Reading a nanobody interface with Clostridium thioredoxin

The starting design is a nanobody that sits against thioredoxin from Clostridium mainly through its CDR2 and CDR3 loops. All structures and binding outcomes here are computed predictions, and none has been measured in an experiment.

Target sequence: MKRLTSIEEIKKFISTNELALIYVTSKLETCSVCHMLLPKIQEQLNKFPKLEIGTVDSSEVLEVAGEFYIFSLPLIIFYAEGKEVLREGRFIAMDNLKNTVERYYNLIYK

Starting nanobody: EVQLVESGGRLVRTGGSLRLSCAASGYTISDYTMGWFRQAPGKEREVVAAITKLFGVPWYADSVKGRFTISRDNAKNTVYLQMNSLKPEDTAVYYCARSSSSGSRYNVPSEYAYWGQGTQVTVSS

Computed backbone of the complex, before any changes:
Amino acid sequence: MKRLTSIEEIKKFISTNELALIYVTSKLETCSVCHMLLPKIQEQLNKFPKLEIGTVDSSEVLEVAGEFYIFSLPLIIFYAEGKEVLREGRFIAMDNLKNTVERYYNLIYK
Amino acid sequence: EVQLVESGGRLVRTGGSLRLSCAASGYTISDYTMGWFRQAPGKEREVVAAITKLFGVPWYADSVKGRFTISRDNAKNTVYLQMNSLKPEDTAVYYCARSSSSGSRYNVPSEYAYWGQGTQVTVSS
């Protein structure tokens, strides 16, 4: 996983990878569920080695909520060829995430 | 047999325009990401632009953004690079490339499996 620390870095990550997922969280105490979800995301998606996963701390990248229209955390945004194709927030539907990633993975690599 | 043949490279003046073509055979270009790379003498091969297979999304290196346009014509099985506002630092051999089936990044040359022989672009001051 890559830690993304600026809007420019986030946009470049999305644009340069065929499949990119960003996981937006906060280190602030108000996001008590954020640290529990990351291991589950890694476990479910580690079968997709060409999927690039980046993490964003919204308390570090203050502009991210405005730039990406983020209204709640944690949030996953999945991109294929730089286009947003799935957004999952708060109570992330892990089966839907995995199935959507798998669909685009197969469209591109299989 | 997969073949990529570049054409259109020539001498142009600073500020000029040039269009490169890459005719592909042995496969359908929309099934793969296609890229343009360049190599100046004594330098490593670097990415210029790519066009993605699934949505046909163009990608550009920062050094050429706003000046170069990648496009494809699926009926002619051909990829183009329109180069405008050319500068002396754009002088290089330009290569067309097809992604490997295992490639996942547009800017990494080792993730491209097939390469053309190159076409020389020279920009004079």

Numbering runs sequentially along each chain and follows no antibody scheme. In the binder's CDR2, T52, K53, L54 and F55 gather around target E81, with L54 also resting on target Y104, L107 and I108, while W59 covers target S15 and T16. In CDR3, S104 and Y106 make backbone hydrogen bonds with target E18 and T16, respectively. Outside these loops, binder T33 hydrogen-bonds to target E18, and binder D62 forms a salt bridge with target K12. Every swap below is made in the binder.

What happens when S104L puts a hydrophobic side chain in CDR3?

Result: Predicted binding is weaker than for the start. Serine lies against target K50 and Y109 while its backbone pairs with E18, but the mutant cannot be placed reliably. Leucine may be a poor match for these charged neighbors.

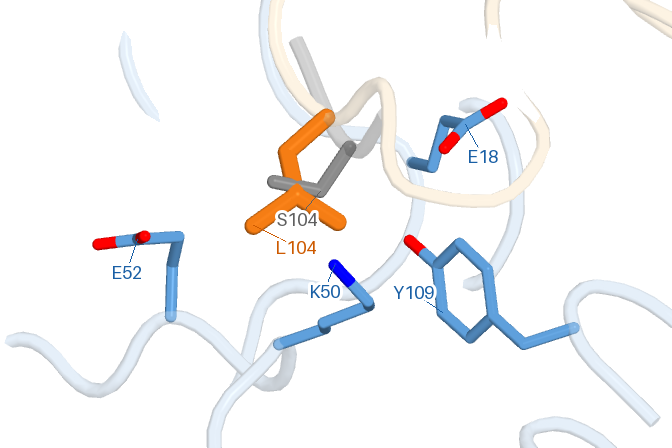
S104L is shown near target E18, K50, E52 and Y109, with the old side chain in gray, the new one in orange and target residues in blue. The close-ups each come from a single predicted structure, whose polar contacts are dashed; some don't hold up in repeat predictions, and the text doesn't count them.

How does L54Y/Y106H, with a swap in each main loop, compare?

Result: The calculation sees little difference, so the start stays. Binder Y54 keeps target L107 but loses leucine's packing against E81, Y104 and I108. Binder H106 covers less than tyrosine did, yet adds a hydrogen bond to the backbone of target S15, and binder N107 now touches target T16. Gains and losses may cancel.

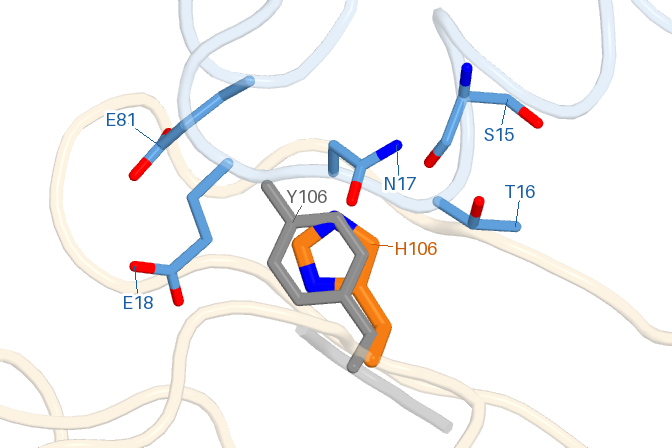
Y106H is shown with target S15, T16, N17 and E18.

What about F55K/S102Q?

Result: This mutant is strongly disfavored by the calculation and has no dependable pose. Binder F55 had lain against target A80, E81 and K83, whereas S102 only grazed target K50. That makes the lost ring the likelier cause, though this pair cannot separate the swaps.

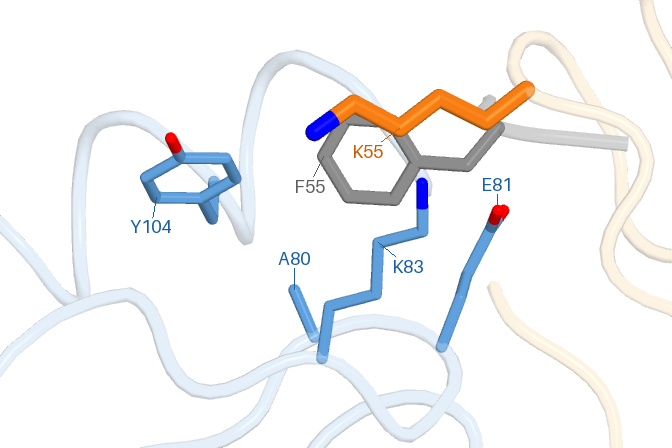
F55K is laid onto the earlier design's pose, beside target A80, E81, K83 and Y104.

Does it matter if V57T replaces a methyl group with a hydroxyl in CDR2?

Result: Predicted binding is stronger, and V57T is carried forward. Valine leaned on target K83, while threonine hydrogen-bonds to the backbone of target E81. A side chain of nearly the same shape probably helps by adding a polar anchor to this loop.

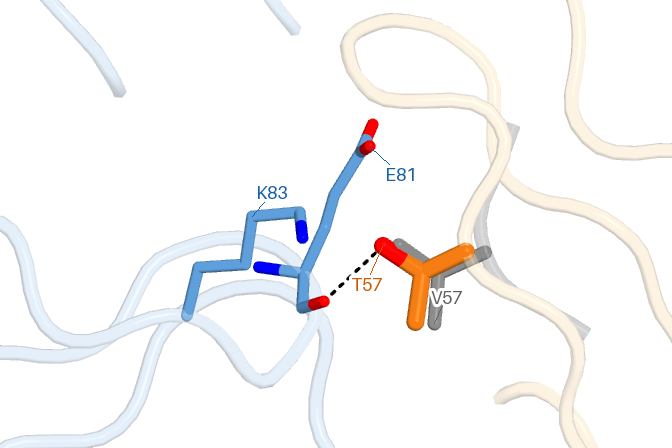
V57T is shown with target E81 and K83.

What follows when W59Q trades a large CDR2 ring for an amide?

Result: Predicted binding is about level with the best design so far, and the swap is not kept. Tryptophan covered target S15 and T16, but glutamine reaches only S15. Binder N107 picks up T16, perhaps compensating, although CDR2 also loses some contact with target L107 and I108.

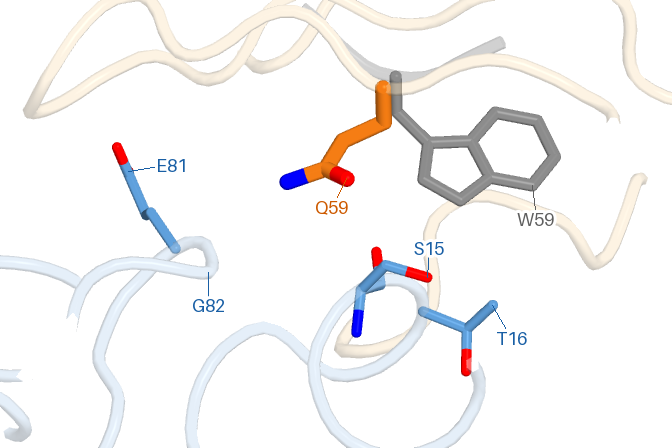
W59Q is shown with target S15, T16, E81 and G82.

How does T52N, an exchange of polar residues in CDR2, fare?

Result: The calculation disfavors it. Asparagine still touches target E81 but lacks threonine's hydrogen bond to it, and the salt bridge from binder D62 to target K12 disappears. A short hydroxyl side chain seems better placed to meet the glutamate.

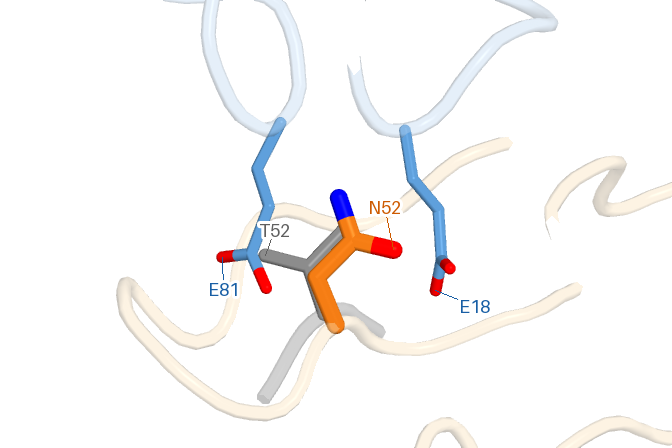
T52N is shown with target E18 and E81.

And if T52R offers that glutamate a positive charge?

Result: Predicted binding weakens. Arginine hydrogen-bonds to the backbones of target S15 and E81 without forming a salt bridge, and binder D62 again loses target K12. The side chain may be too long to engage the carboxylate from here.

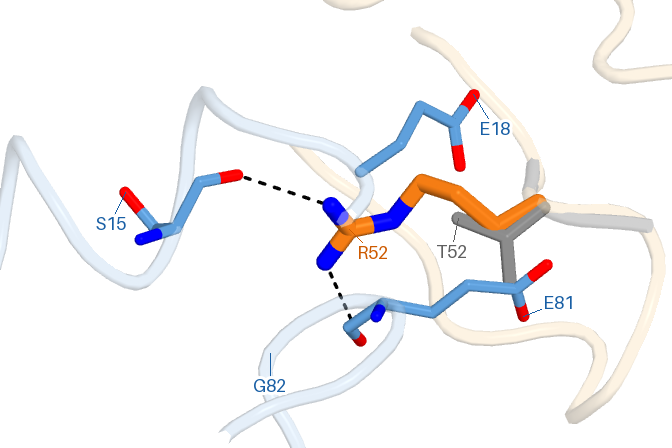
T52R is shown with target S15, E18, E81 and G82.

What does the combination T52R/S104H do?

Result: It too is disfavored relative to the best design so far. Binder R52 behaves as before, while H104 keeps serine's contacts with target E18 and K50. Since T52R alone is disfavored, the arginine may be explanation enough.

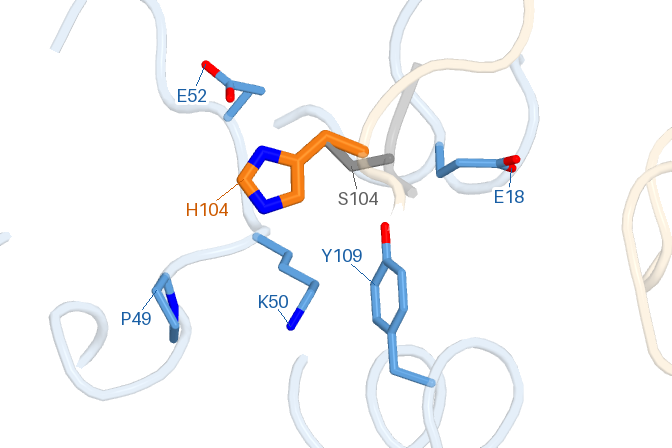
S104H is shown with target E18, K50, E52 and Y109.

Where does F55L, which stays hydrophobic but drops the ring, land?

Result: Predicted binding is weaker. Leucine retains target E81 and K83 but no longer reaches A80. Nearby, binder K53 loses hydrogen bonds to target E81 and L107, and binder L54 stops packing against E81, suggesting that phenylalanine helps seat the whole loop.

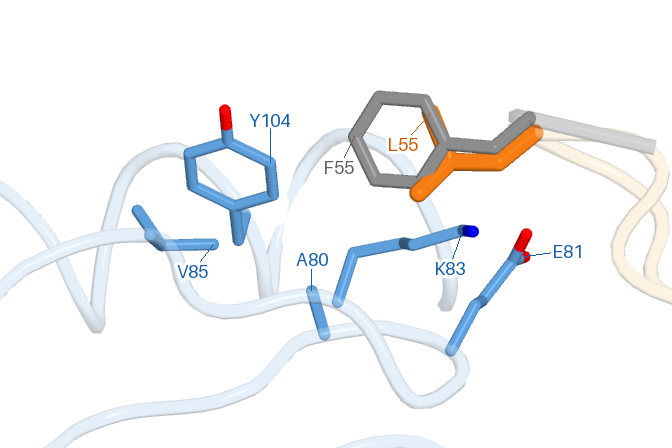
F55L is shown with target A80, E81, K83, V85 and Y104.

What does F55K do on its own?

Result: Predicted binding is far weaker, and the mutant finds no convincing position on the target. This swap alone is therefore enough for a large penalty. Lysine presumably gives up the ring's packing while bringing a positive charge close to target K83.

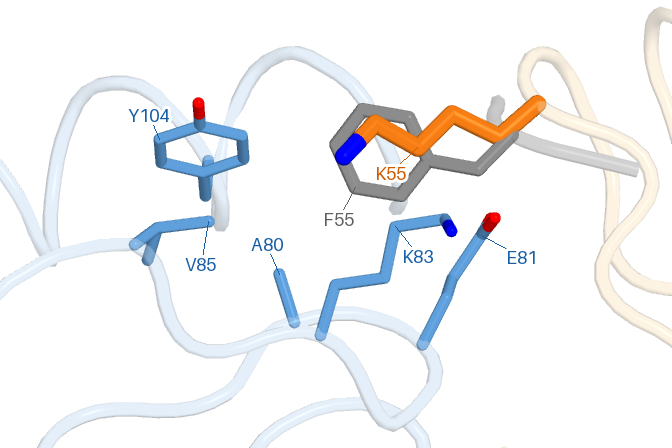
F55K is laid onto the earlier design's pose, near target A80, E81, K83, V85 and Y104.

What comes of S99R, at the base of CDR3?

Result: It is favored by the calculation and joins V57T in the best design so far. Serine had no steady partner, whereas arginine reaches target E18 and forms a salt bridge, the likely source of the gain. The backbone of binder S101 also gains a hydrogen bond to target K50, though binder W59 slips off target T16.

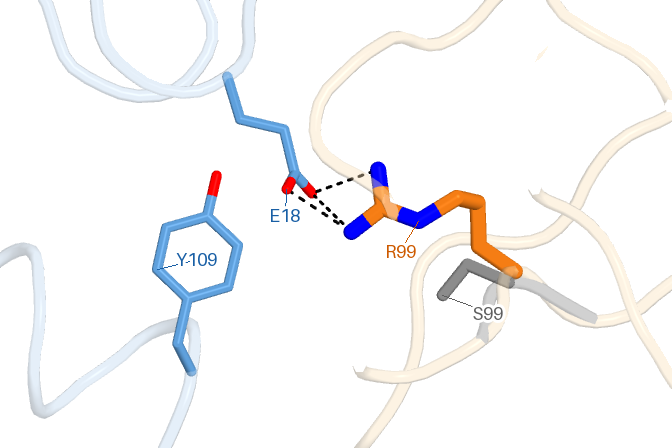
S99R is shown with target E18 and Y109.

How does CDR3 respond when Y106I replaces a ring with a branched side chain?

Result: Predicted binding strengthens, and Y106I is kept. Isoleucine preserves the backbone bond with target T16 and the packing against T16 and E18, but leaves S15. Binder W59 now hydrogen-bonds to S15 and regains T16, possibly because it has more room. The gain comes despite the loss of the salt bridge between binder D62 and target K12.

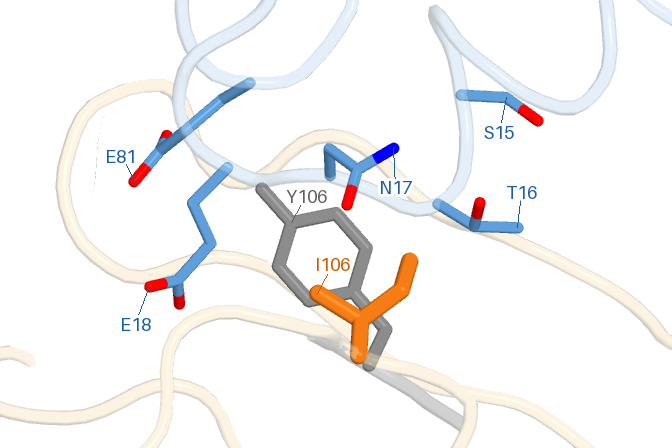
Y106I is shown with target S15, T16, N17 and E18.

Next door, what is the effect of adding a negative charge with N107D?

Result: The calculation is essentially indifferent, and asparagine stays. Either residue rests against target T16. Binder R105 gains a hydrogen bond to target N17 and binder R99 touches target Y109, but R99 also nears the like charge of target K50, which may offset these additions.

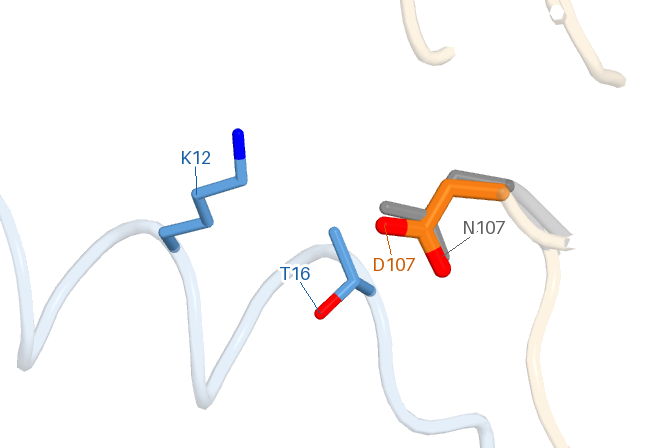
N107D is shown with target K12 and T16.

How does T52S/S104R compare?

Result: Predicted binding is about the same, so neither swap is retained. Binder S52 keeps the hydrogen bond to target E81, consistent with a hydroxyl being useful there. Binder R104 keeps serine's contacts and adds a salt bridge to target E52. The contacts do not explain why that brings no net gain.

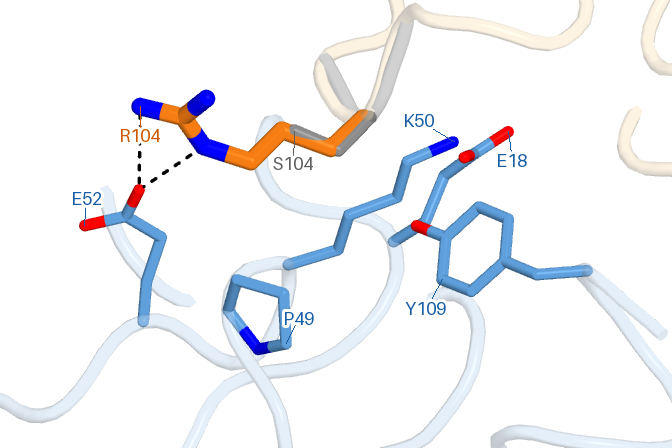
S104R is shown with target E18, K50, E52 and Y109.

What happens with the neighboring CDR2 swaps T52G/K53Y?

Result: The calculation disfavors this mutant heavily. Glycine hardly meets target E81 and loses threonine's hydrogen bond. Tyrosine still lies against target I108 but lacks lysine's bonds to the backbones of L107 and I108. Binder F55 also loses target Y104, and binder I106 loses target E18. Either swap, or both, could be responsible.

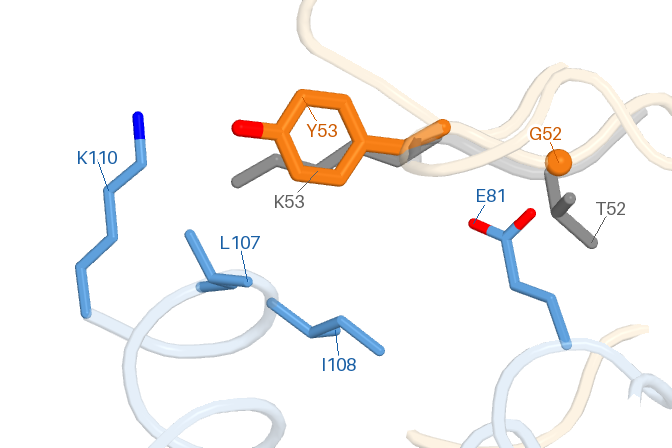
T52G/K53Y is shown with target E81, L107, I108 and K110.

Does W59Y, one aromatic residue for another, change the picture?

Result: Predicted binding hardly moves, and tryptophan remains. Tyrosine covers target S15 and T16 without the hydrogen bond to S15, while binder T57 gains packing against target E81. Together with W59Q, this suggests a tolerant position.

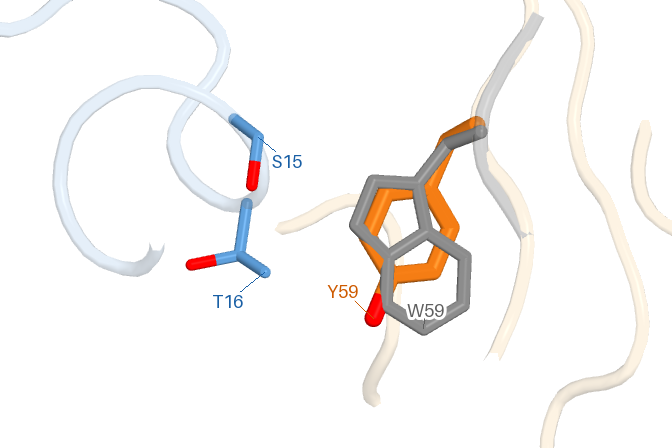
W59Y is shown with target S15 and T16.

What should we expect of F55P/S104Y?

Result: Predicted binding is much weaker, with no trustworthy pose. Proline removes the ring that met target A80, K83 and Y104, and it lacks the backbone NH that probably bonds to E81. That fits the earlier swaps at binder position 55, but the bulky tyrosine near target K50 may also contribute.

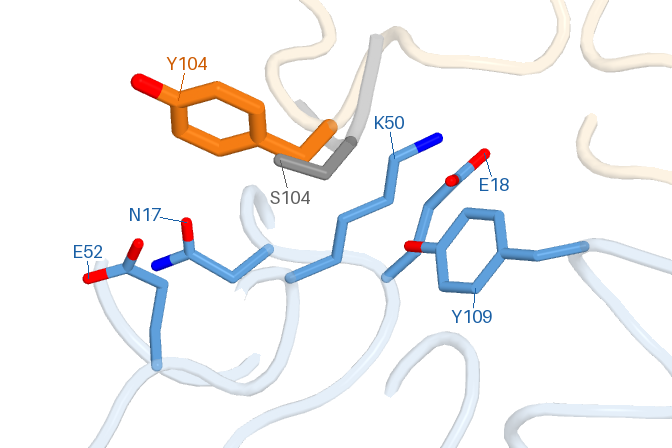
S104Y is laid onto the earlier design's pose, beside target E18, K50, E52 and Y109.

How does S101Y/S104N, with both swaps in CDR3, fare?

Result: The pair is favored by the calculation and is kept. Binder Y101 retains the backbone bond to target K50 and adds packing against E18, I108 and Y109. Binder N104 keeps serine's contacts and adds hydrogen bonds to target E52 and the backbone of K50. Elsewhere, binder L54 regains packing against target E81, while binder T33 loses its bond to target E18. Both swaps plausibly help, but neither is tested alone.

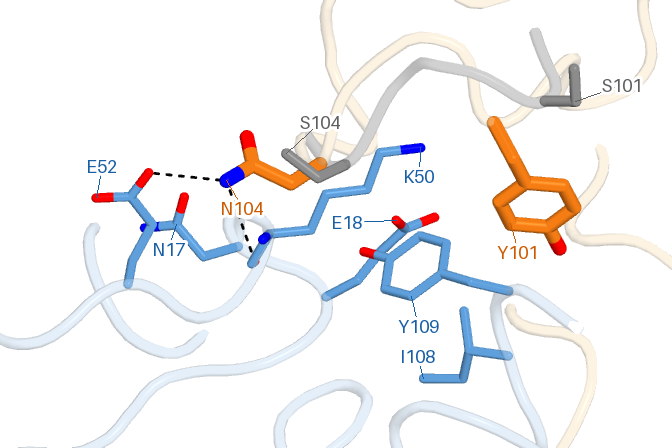
S101Y/S104N is shown with target E18, K50, E52, I108 and Y109.

The best design overall carries V57T/S99R/S101Y/S104N/Y106I. Its predicted binding is far stronger than that of the start, and its interface is modelled with confidence.

Final nanobody: EVQLVESGGRLVRTGGSLRLSCAASGYTISDYTMGWFRQAPGKEREVVAAITKLFGTPWYADSVKGRFTISRDNAKNTVYLQMNSLKPEDTAVYYCARRSYSGNRINVPSEYAYWGQGTQVTVSS

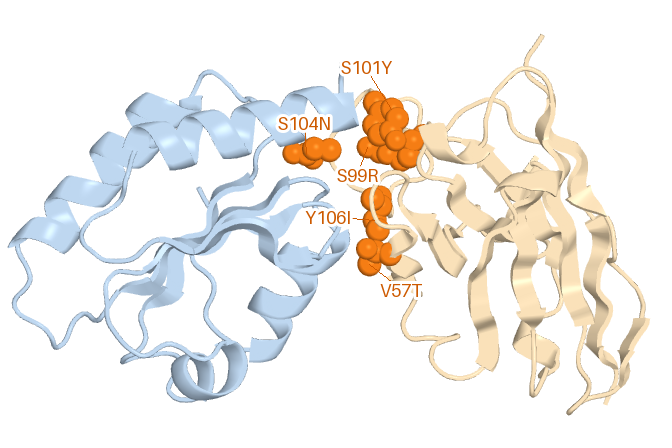
The whole final complex is shown with the target in pale blue, the binder in pale orange and side chains that differ from the start as orange spheres.

Against this target, the predictions favor a CDR2 that surrounds target E81 with hydrogen bonds. That means small hydroxyl side chains at binder positions 52 and 57, and phenylalanine at 55 to lie against target A80, K83, V85 and Y104. Binder K53 and L54 connect this loop to target L107 and I108, though neither is varied alone. Binder positions 59 and 107 tolerate the alternatives tried.

In CDR3, the predictions favor arginine at 99 to pair with target E18, and isoleucine at 106 with its backbone bond to target T16 intact. They also favor, as a pair, tyrosine at 101 against target I108 and Y109 and asparagine at 104 beside target K50 and E52. The swaps to avoid, by the same calculation, are asparagine or arginine at binder position 52, the T52G/K53Y pair, leucine at 104, and replacements for the ring at 55, where lysine costs much more than leucine.